User: Which surface of the Trichoderma extracellular membrane CFEM domain-containing protein does this minibinder cover?

Target: MLPHTLISLLGFASLALTQLANINFYNTDDVCRSGLFDGCVNLPPNVCCFLQPNQLATCMDFASSNNRGIATAFSSQSGNQCAIVIEQLQSGVCVCPTGTPIISGGSWRTTSIRKRDNDEEEPCEEKMETNVFGWSENDSTWTVHKDDDATYTNVAQAIANGTSKSDIGKYIKQHGQKA

Starting binder: GYLIEVVDVDGDRITIEVRDLDTGDVVEHIVDLRGITEPIVPVKIYDKDGNFIMTVYLRKEAFRR

Co-folded model of the target and the binder:
């Protein structure tokens, strides 16, 4: 019964449930309602989702799998895109702190109760770059995930080349998946 | 900055708590969702003195039930 011990060890590890969330970043005149966004899908708690180089967002939203948790929007300091707390928000909320593009990243935490308004936020030990591009229009959303490497790379390059957001949106609607 | 939380949902009536992260001051805002068909609802939030802070946006489906 050689597998007995190894299976038991694996079985214990598999009892953990991991909550995941999506954080999306918008740089558009229509807040979180329409336009081009990029973000992290399936973001674990306490991992900071950061925007691609030279990108900033005006708005951020957050949606967790159980509709709980608190997300934090960050601005950059000294090359750290997850440095300065700007705003915090519950799942289902979108914030646009100044109406100008200052957001560089976001993370979220599971929470029960915040006891005090204080500085004790657990540092993000891990970071990940955005892994999805999306286009929202007329209450519909299309996405291109990083796993579709060719389409994702084309969108990233179009953004870097200064292609208009409208043309990028058309490309995402043609080649992405409708959510 | 601010912490934006929904602290009560009673049918179509939502209570938002806005906490100033610098001062700890808290203001509540009541939002009425009756007759709103749009999936994203803008809410203007104000400080204790009635000064406009910002508009936040609620995804309506997140706060049903």
């Amino acid at each position: 019964m050689l597998p007995h011990t190894l299976i038991s060890l694996l079985g214990f590890a598999s009892l953990a449930l991991t909550q995941l969330a999506n954080i999306n970043f918008y740089n558009t005149d229509d807040v979180c309602r329409s336009g081009l966004f990029d973000g992290c899908v399936n973001l674990p708690p306490n991992v900071c989702c950061f925007l691609q180089p030279n990108q900033l967002a005006t708005c951020m939203d957050f949606a967790s799998s159980n509709n709980r948790g608190i997300a934090t929007a960050f601005s950059s300091q000294s090359g750290n895109q997850c440095a300065i707390v700007i705003e915090q928000l519950q799942s289902g909320v979108c914030v646009c702190p100044t109406g100008t593009p200052i957001i560089s990243g976001g993370s979220w935490r599971t929470t029960s109760i915040r006891k005090r308004d204080n500085d004790e936020e657990e540092p993000c030990e891990e970071k990940m770059e955005t892994n999805v591009f999306g286009w929202s229009e007329n209450d519909s959303t299309w996405t291109v995930h990083k796993d579709d490497d060719a389409t994702y790379t084309n969108v990233a390059q179009a953004i870097a080349n200064g292609t208009s957001k409208s043309d990028i949106g058309k490309y995402i609607k043609q080649h992405g998946q409708k959510a | 900055g601010y912490l934006i939380e929904v602290v009560d949902v009673d049918g179509d009536r939502i209570t938002i708590e806005v906490r100033d992260l610098d001062t700890g001051d808290v203001v509540e805002h009541i939002v009425d969702l009756r007759g709103i068909t749009e999936p994203i609802v803008p809410v203007k939030i104000y400080d204790k003195d009635g000064n406009f802070i910002m508009t936040v946006y609620l995804r309506k489906e997140a706060f049903r039930r």

Reply: It covers mainly the target's strands from E87 to C94, plus nearby V31, R33, N67 and I70. The binder's first strand pairs backbone to backbone with target Q88 and Q90, and its fifth with target G92 and C94. All structures and outcomes here are predicted, not measured.

User: What does L3N+L21N do to the starting binder, our baseline?

Reply: Both leucines rest against target Q88, and L3 also against target I70. Predicted binding is far weaker. No reliable pose emerges, so it is only an inference that two polar side chains undermine this greasy patch.

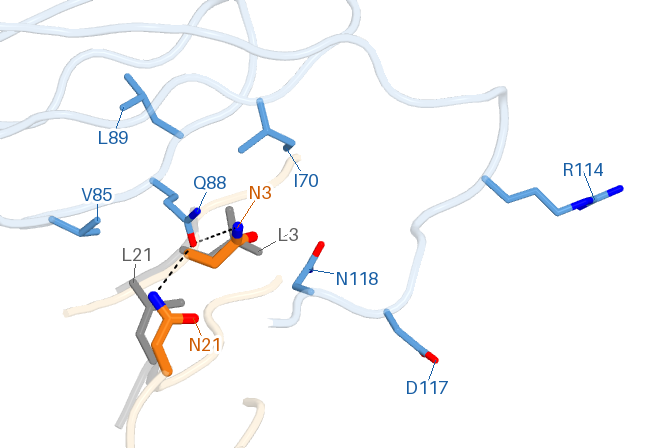
L3N+L21N near target I70 and Q88, with old side chains gray, new ones orange and target residues blue. Each close-up shows one of several predicted models, with close polar atoms joined by dashes; a bond that most other predictions lack is treated as absent in the text.

User: And L3Y+T23Y?

Reply: Binder L3 touches target I70 and Q88, while loop residue T23 has no lasting contact. The variant is a far poorer predicted binder. Y3 keeps both partners and adds target L89, Y23 stays unengaged, and binder E5 loses target I70. Crowding by the ring is possible, but neither mutation is tested alone.

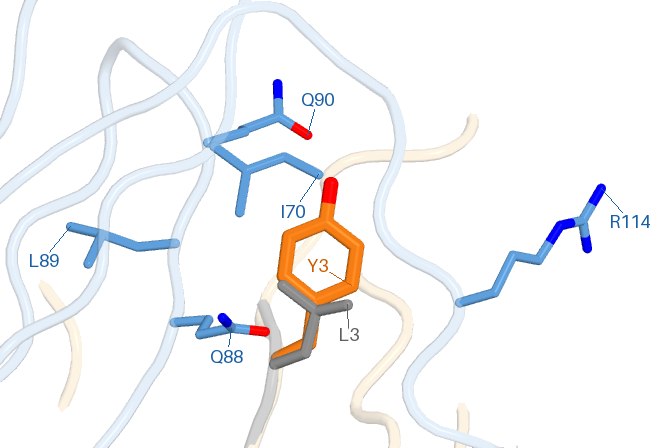
L3Y beside target I70, Q88 and L89.

User: What about L3G+L21I?

Reply: This replaces both leucines around target Q88. Predicted binding is about unchanged, so the baseline stays. Binder I21 still meets Q88, G3 only grazes the target, and binder E5 gains target I113, while binder Y2 and M54 each lose a contact with target E87. Leucine at 3 appears dispensable here.

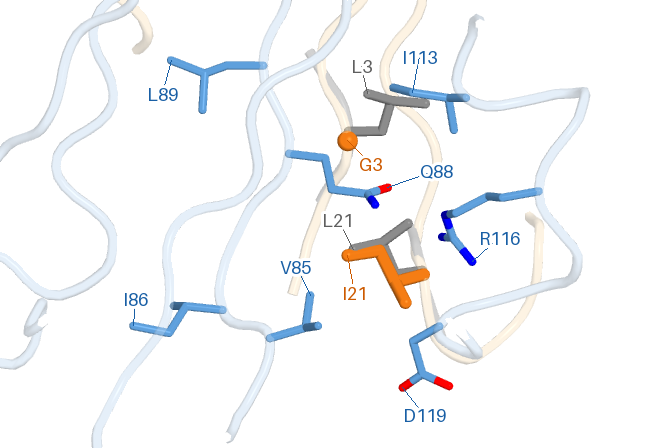
L3G+L21I around target Q88 and I113.

User: How does E5L+L21R fare?

Reply: Binder E5 lies against target I70, and binder L21 against target Q88. The variant is level by the score. R21 keeps that packing and hydrogen-bonds to Q88, while L5 merely brushes target I70 and Q90, so gain and loss may cancel.

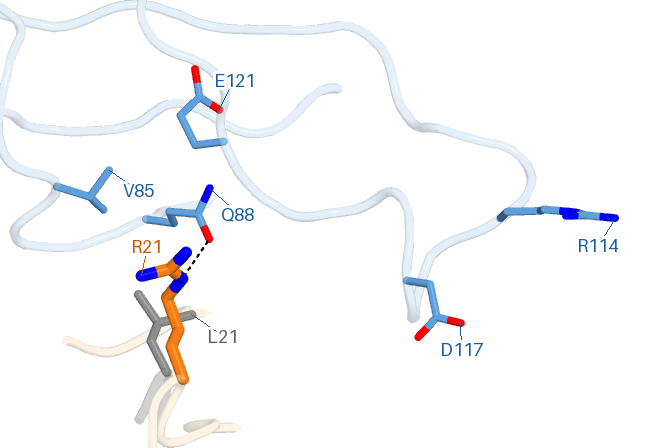
L21R near target V85 and Q88.

User: And R19T+Y57F?

Reply: Binder R19 sits near the like-charged target R114, and binder Y57 covers target V31, C94 and C96. This is an equally good predicted binder. T19 removes the charge pairing without evident benefit, and F57 keeps the tyrosine's contacts, suggesting the hydroxyl adds little.

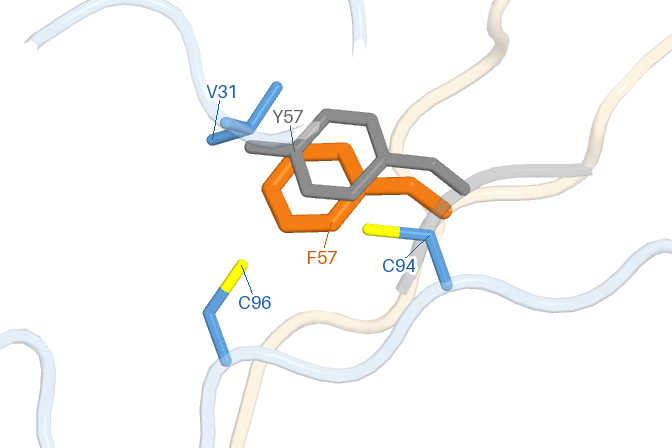
Y57F beside target V31, C94 and C96.

User: What happens with I4Q+R19V?

Reply: Binder I4 pairs with the backbone of target Q88 and Q90 and leans on target V93, while R19 neighbors target R114. The variant is much less likely to bind, by the model, and has no dependable pose. Since threonine at 19 is tolerated, losing the hydrophobic I4 is the likelier cause, though unproven.

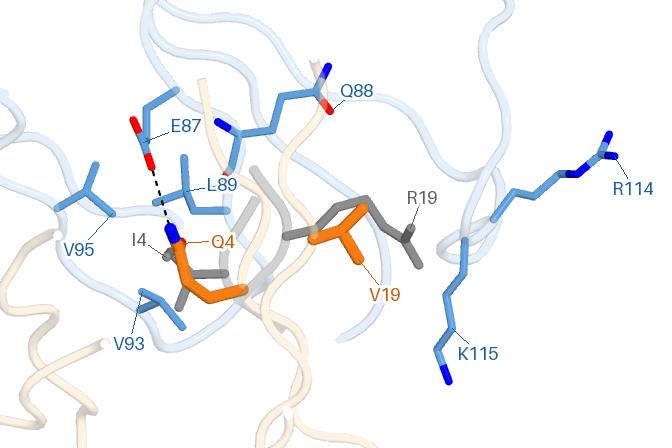
I4Q+R19V near target Q88, V93 and R114.

User: What about P39K+Y57E?

Reply: Binder P39, in a loop, touches target D139, and Y57 covers target V31, C94 and C96. Predicted binding is stronger, and this becomes the baseline. E57 keeps the strand pairing, forms a salt bridge with target R33 and hydrogen-bonds to the backbone of target C32. K39 stays against D139, binder M54 gains target V95, and binder R59 loses its hydrogen bond to target Y26. Both new charges face opposite ones, so either may help.

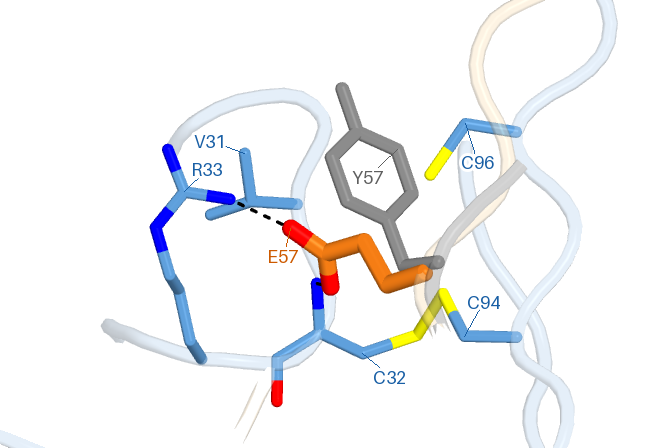
Y57E beside target C32, R33 and C94.

User: And F52V+E57N?

Reply: Binder F52 skims target T98 from a loop, while E57 holds target C32 and R33. The variant is far inferior by the score. N57 loses both partners, V52 has no stable contact, and binder K39 and M54 release target D139 and V95. The lost salt bridge may matter, as may the smaller side chain at 52.

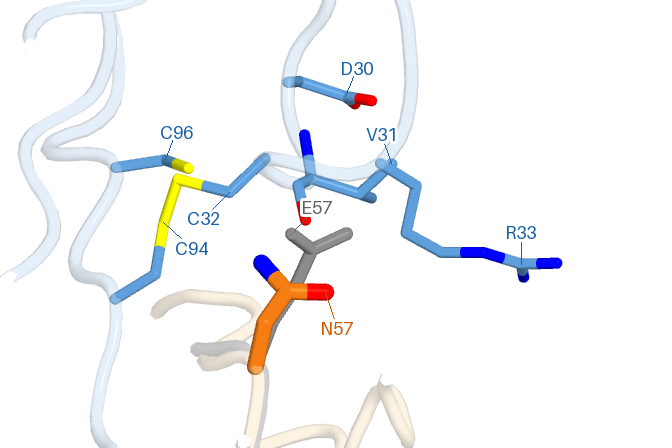
E57N near target V31, C32 and R33.

User: What does I14L+I16V do?

Reply: Neither isoleucine, both on the binder's second strand, steadily touches the target. The variant is predicted to bind better and becomes the baseline. The new residues also stay off the interface, but binder L58 now meets target V93, perhaps because repacking within the binder adjusts its fifth strand.

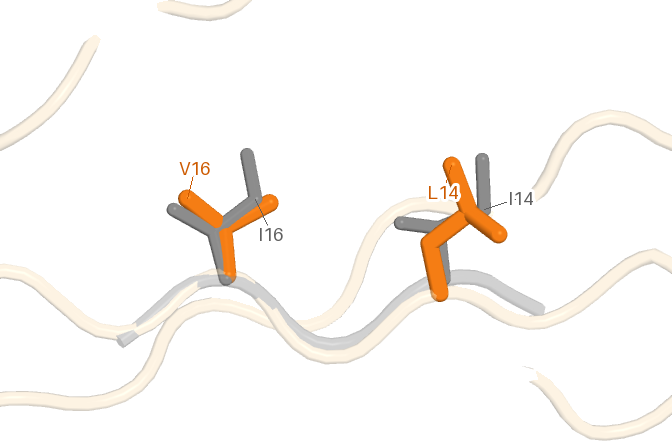
I14L+I16V, with no target residue close enough to show.

User: How about E5H+A62N?

Reply: Binder E5 now touches target I70 and Q90, and the backbone of loop residue A62 hydrogen-bonds to target N67. Predicted binding is weaker. N62 adds another hydrogen bond to N67 and nestles against it and target G92, but H5 loses I70. That loss may outweigh the gains, or position 62 may prefer a small residue.

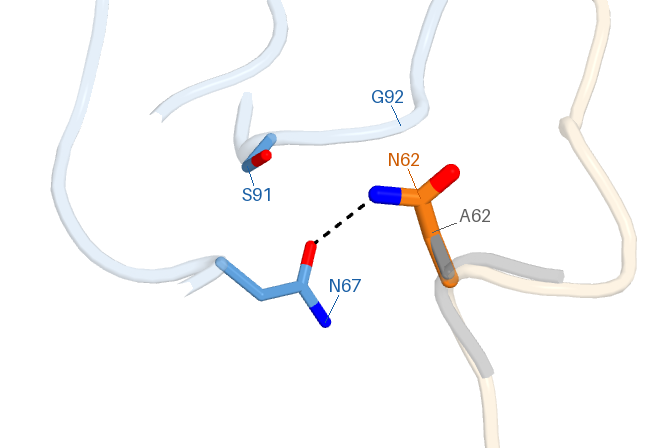
A62N beside target N67 and G92.

User: And E28D+R64E?

Reply: Binder E28, on the third strand, and R64, near the chain's end, have no lasting target contact. Predicted binding holds steady. Their replacements are equally uninvolved, which probably explains it.

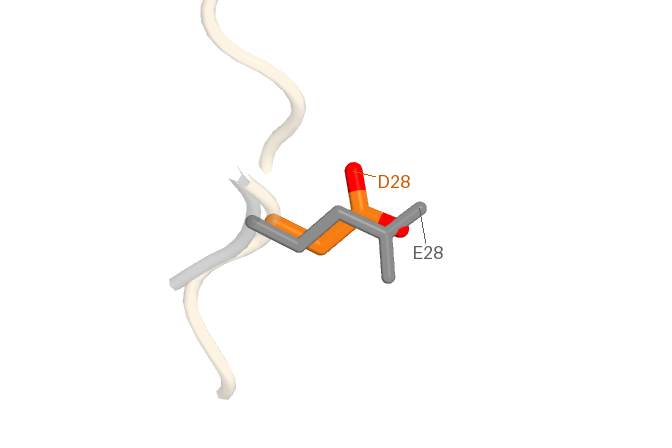
E28D, with no target residue in range.

User: What about L3M+E57I?

Reply: Binder L3 touches target I70 and Q88, and E57 bonds to target C32 and R33. The variant is predicted to bind far worse. M3 loses I70, I57 loses C32 and R33, and binder M54 leaves target V95 and C96. Binder R59 gains bonds to target C32 and D61, apparently too little to compensate.

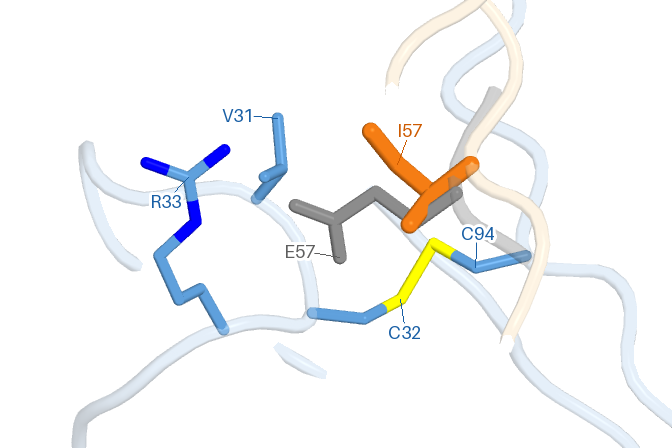
E57I near target V31, R33 and C94.

User: And E17Q+I36V?

Reply: Neither binder E17, on the second strand, nor loop residue I36 holds onto the target. The model finds binding about as likely. The new residues make no steady contact either, and a salt bridge from binder R59 to target D61 brings no evident gain.

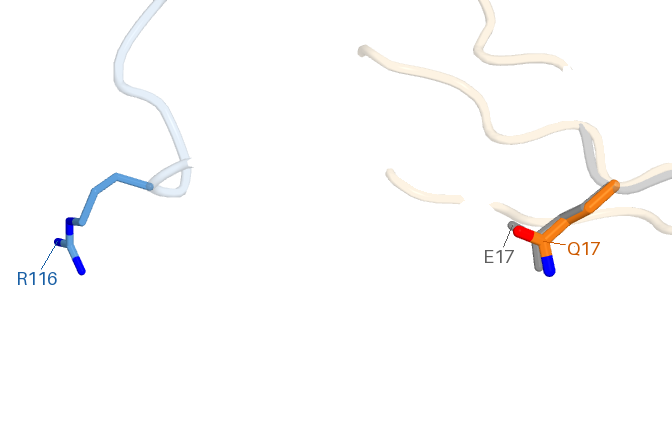
E17Q near target R116.

User: How does G1M+A62Y fare?

Reply: Binder G1 grazes target I86 and E87, and A62 bonds through its backbone to target N67. This is a poorer predicted binder. M1 settles against target V85 and I86, and Y62 against target A63, N67 and G92, while binder M54 loses target V95. The added bulk may shift the fifth strand.

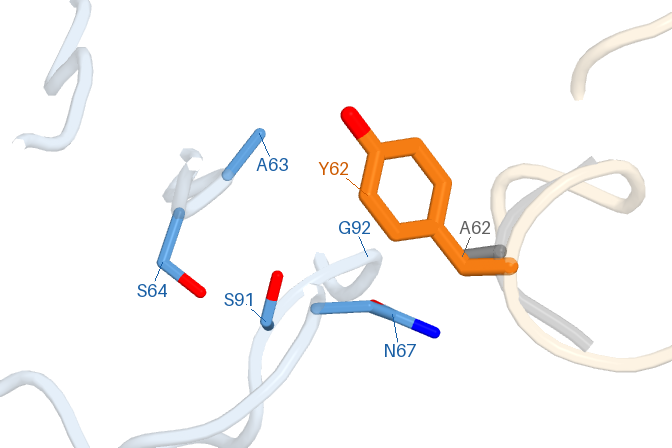
A62Y beside target A63, N67 and G92.

User: What happens with Y2E+E57F?

Reply: Binder Y2 makes backbone hydrogen bonds to target E87 and Q88, and E57 bridges to target R33. The variant ties by the score. E2 keeps those bonds despite E87's like charge. F57 spreads over target V31, C32, R33 and C96, and binder R59 gains target Y26 and D61, though binder I4 loses target V93. Aromatic packing may substitute for the salt bridge.

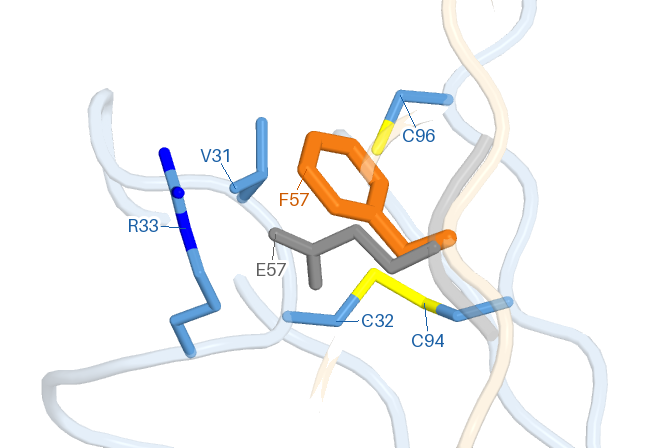
E57F beside target V31, R33 and C96.

User: And E57D+F63K?

Reply: Binder E57 reaches target C32 and R33, and loop residue F63 lies on target G92. Predicted binding is much weaker. With no trustworthy pose, contacts cannot explain it. Aspartate may be too short, or lysine may replace the flat ring poorly.

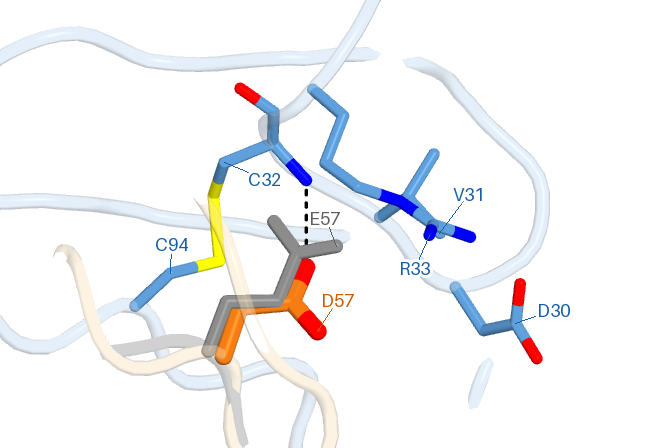
E57D near target C32 and R33.

User: What about L3A+I40E?

Reply: Binder L3 touches target I70 and Q88, and I40, on the fourth strand, touches target R33. The variant is inferior by the score. A3 only brushes Q88, E40 meets R33 without a salt bridge, and binder M54 loses target V95 and C96. Since glycine at 3 is tolerated alongside L21I, I40E may be the costlier mutation.

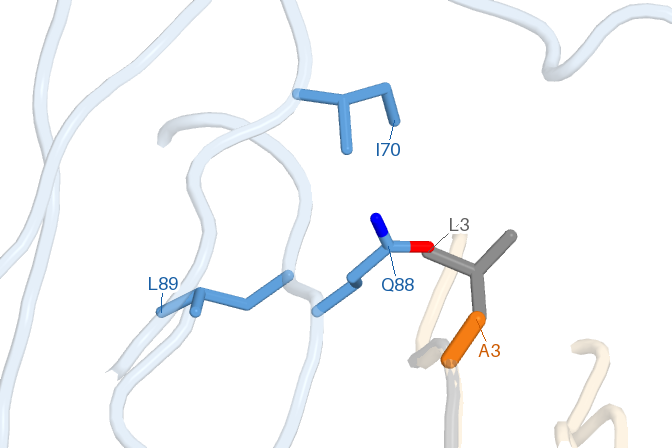
L3A near target I70 and Q88.

User: Which design is best overall?

Reply: The one carrying I14L+I16V+P39K+Y57E, which is predicted to bind far better than the start, with a confidently modelled interface.

Final binder: GYLIEVVDVDGDRLTVEVRDLDTGDVVEHIVDLRGITEKIVPVKIYDKDGNFIMTVELRKEAFRR

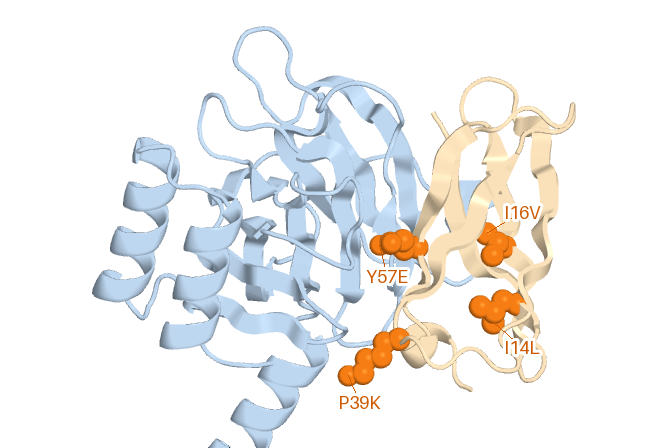
The final complex, with the target pale blue, the binder pale orange and mutated side chains as orange spheres.

User: What does this target want from a binder?

Reply: The predictions favor two paired strands: binder positions 2 to 6 along target E87 to Q90, and binder 57 and 59 along target C94 and G92. Hydrophobic side chains accompany them, with binder I4 and L58 on target V93, binder M54 on target V95 and C96, and binder L3 and L21 around target Q88. Binder 57 does best with glutamate reaching target R33, or with phenylalanine covering that patch. The favored design also sets binder K39 by target D139, keeps binder I40 and F63 hydrophobic and A62 small, and has L14 and V16 away from the interface.

The predictions disfavor variants with asparagine, isoleucine or aspartate at binder 57, glutamine at 4, tyrosine at 3, asparagine at both 3 and 21, a charge at 40 or 63, or a larger residue at 62. Every mutation comes paired with another, so these preferences remain inferences.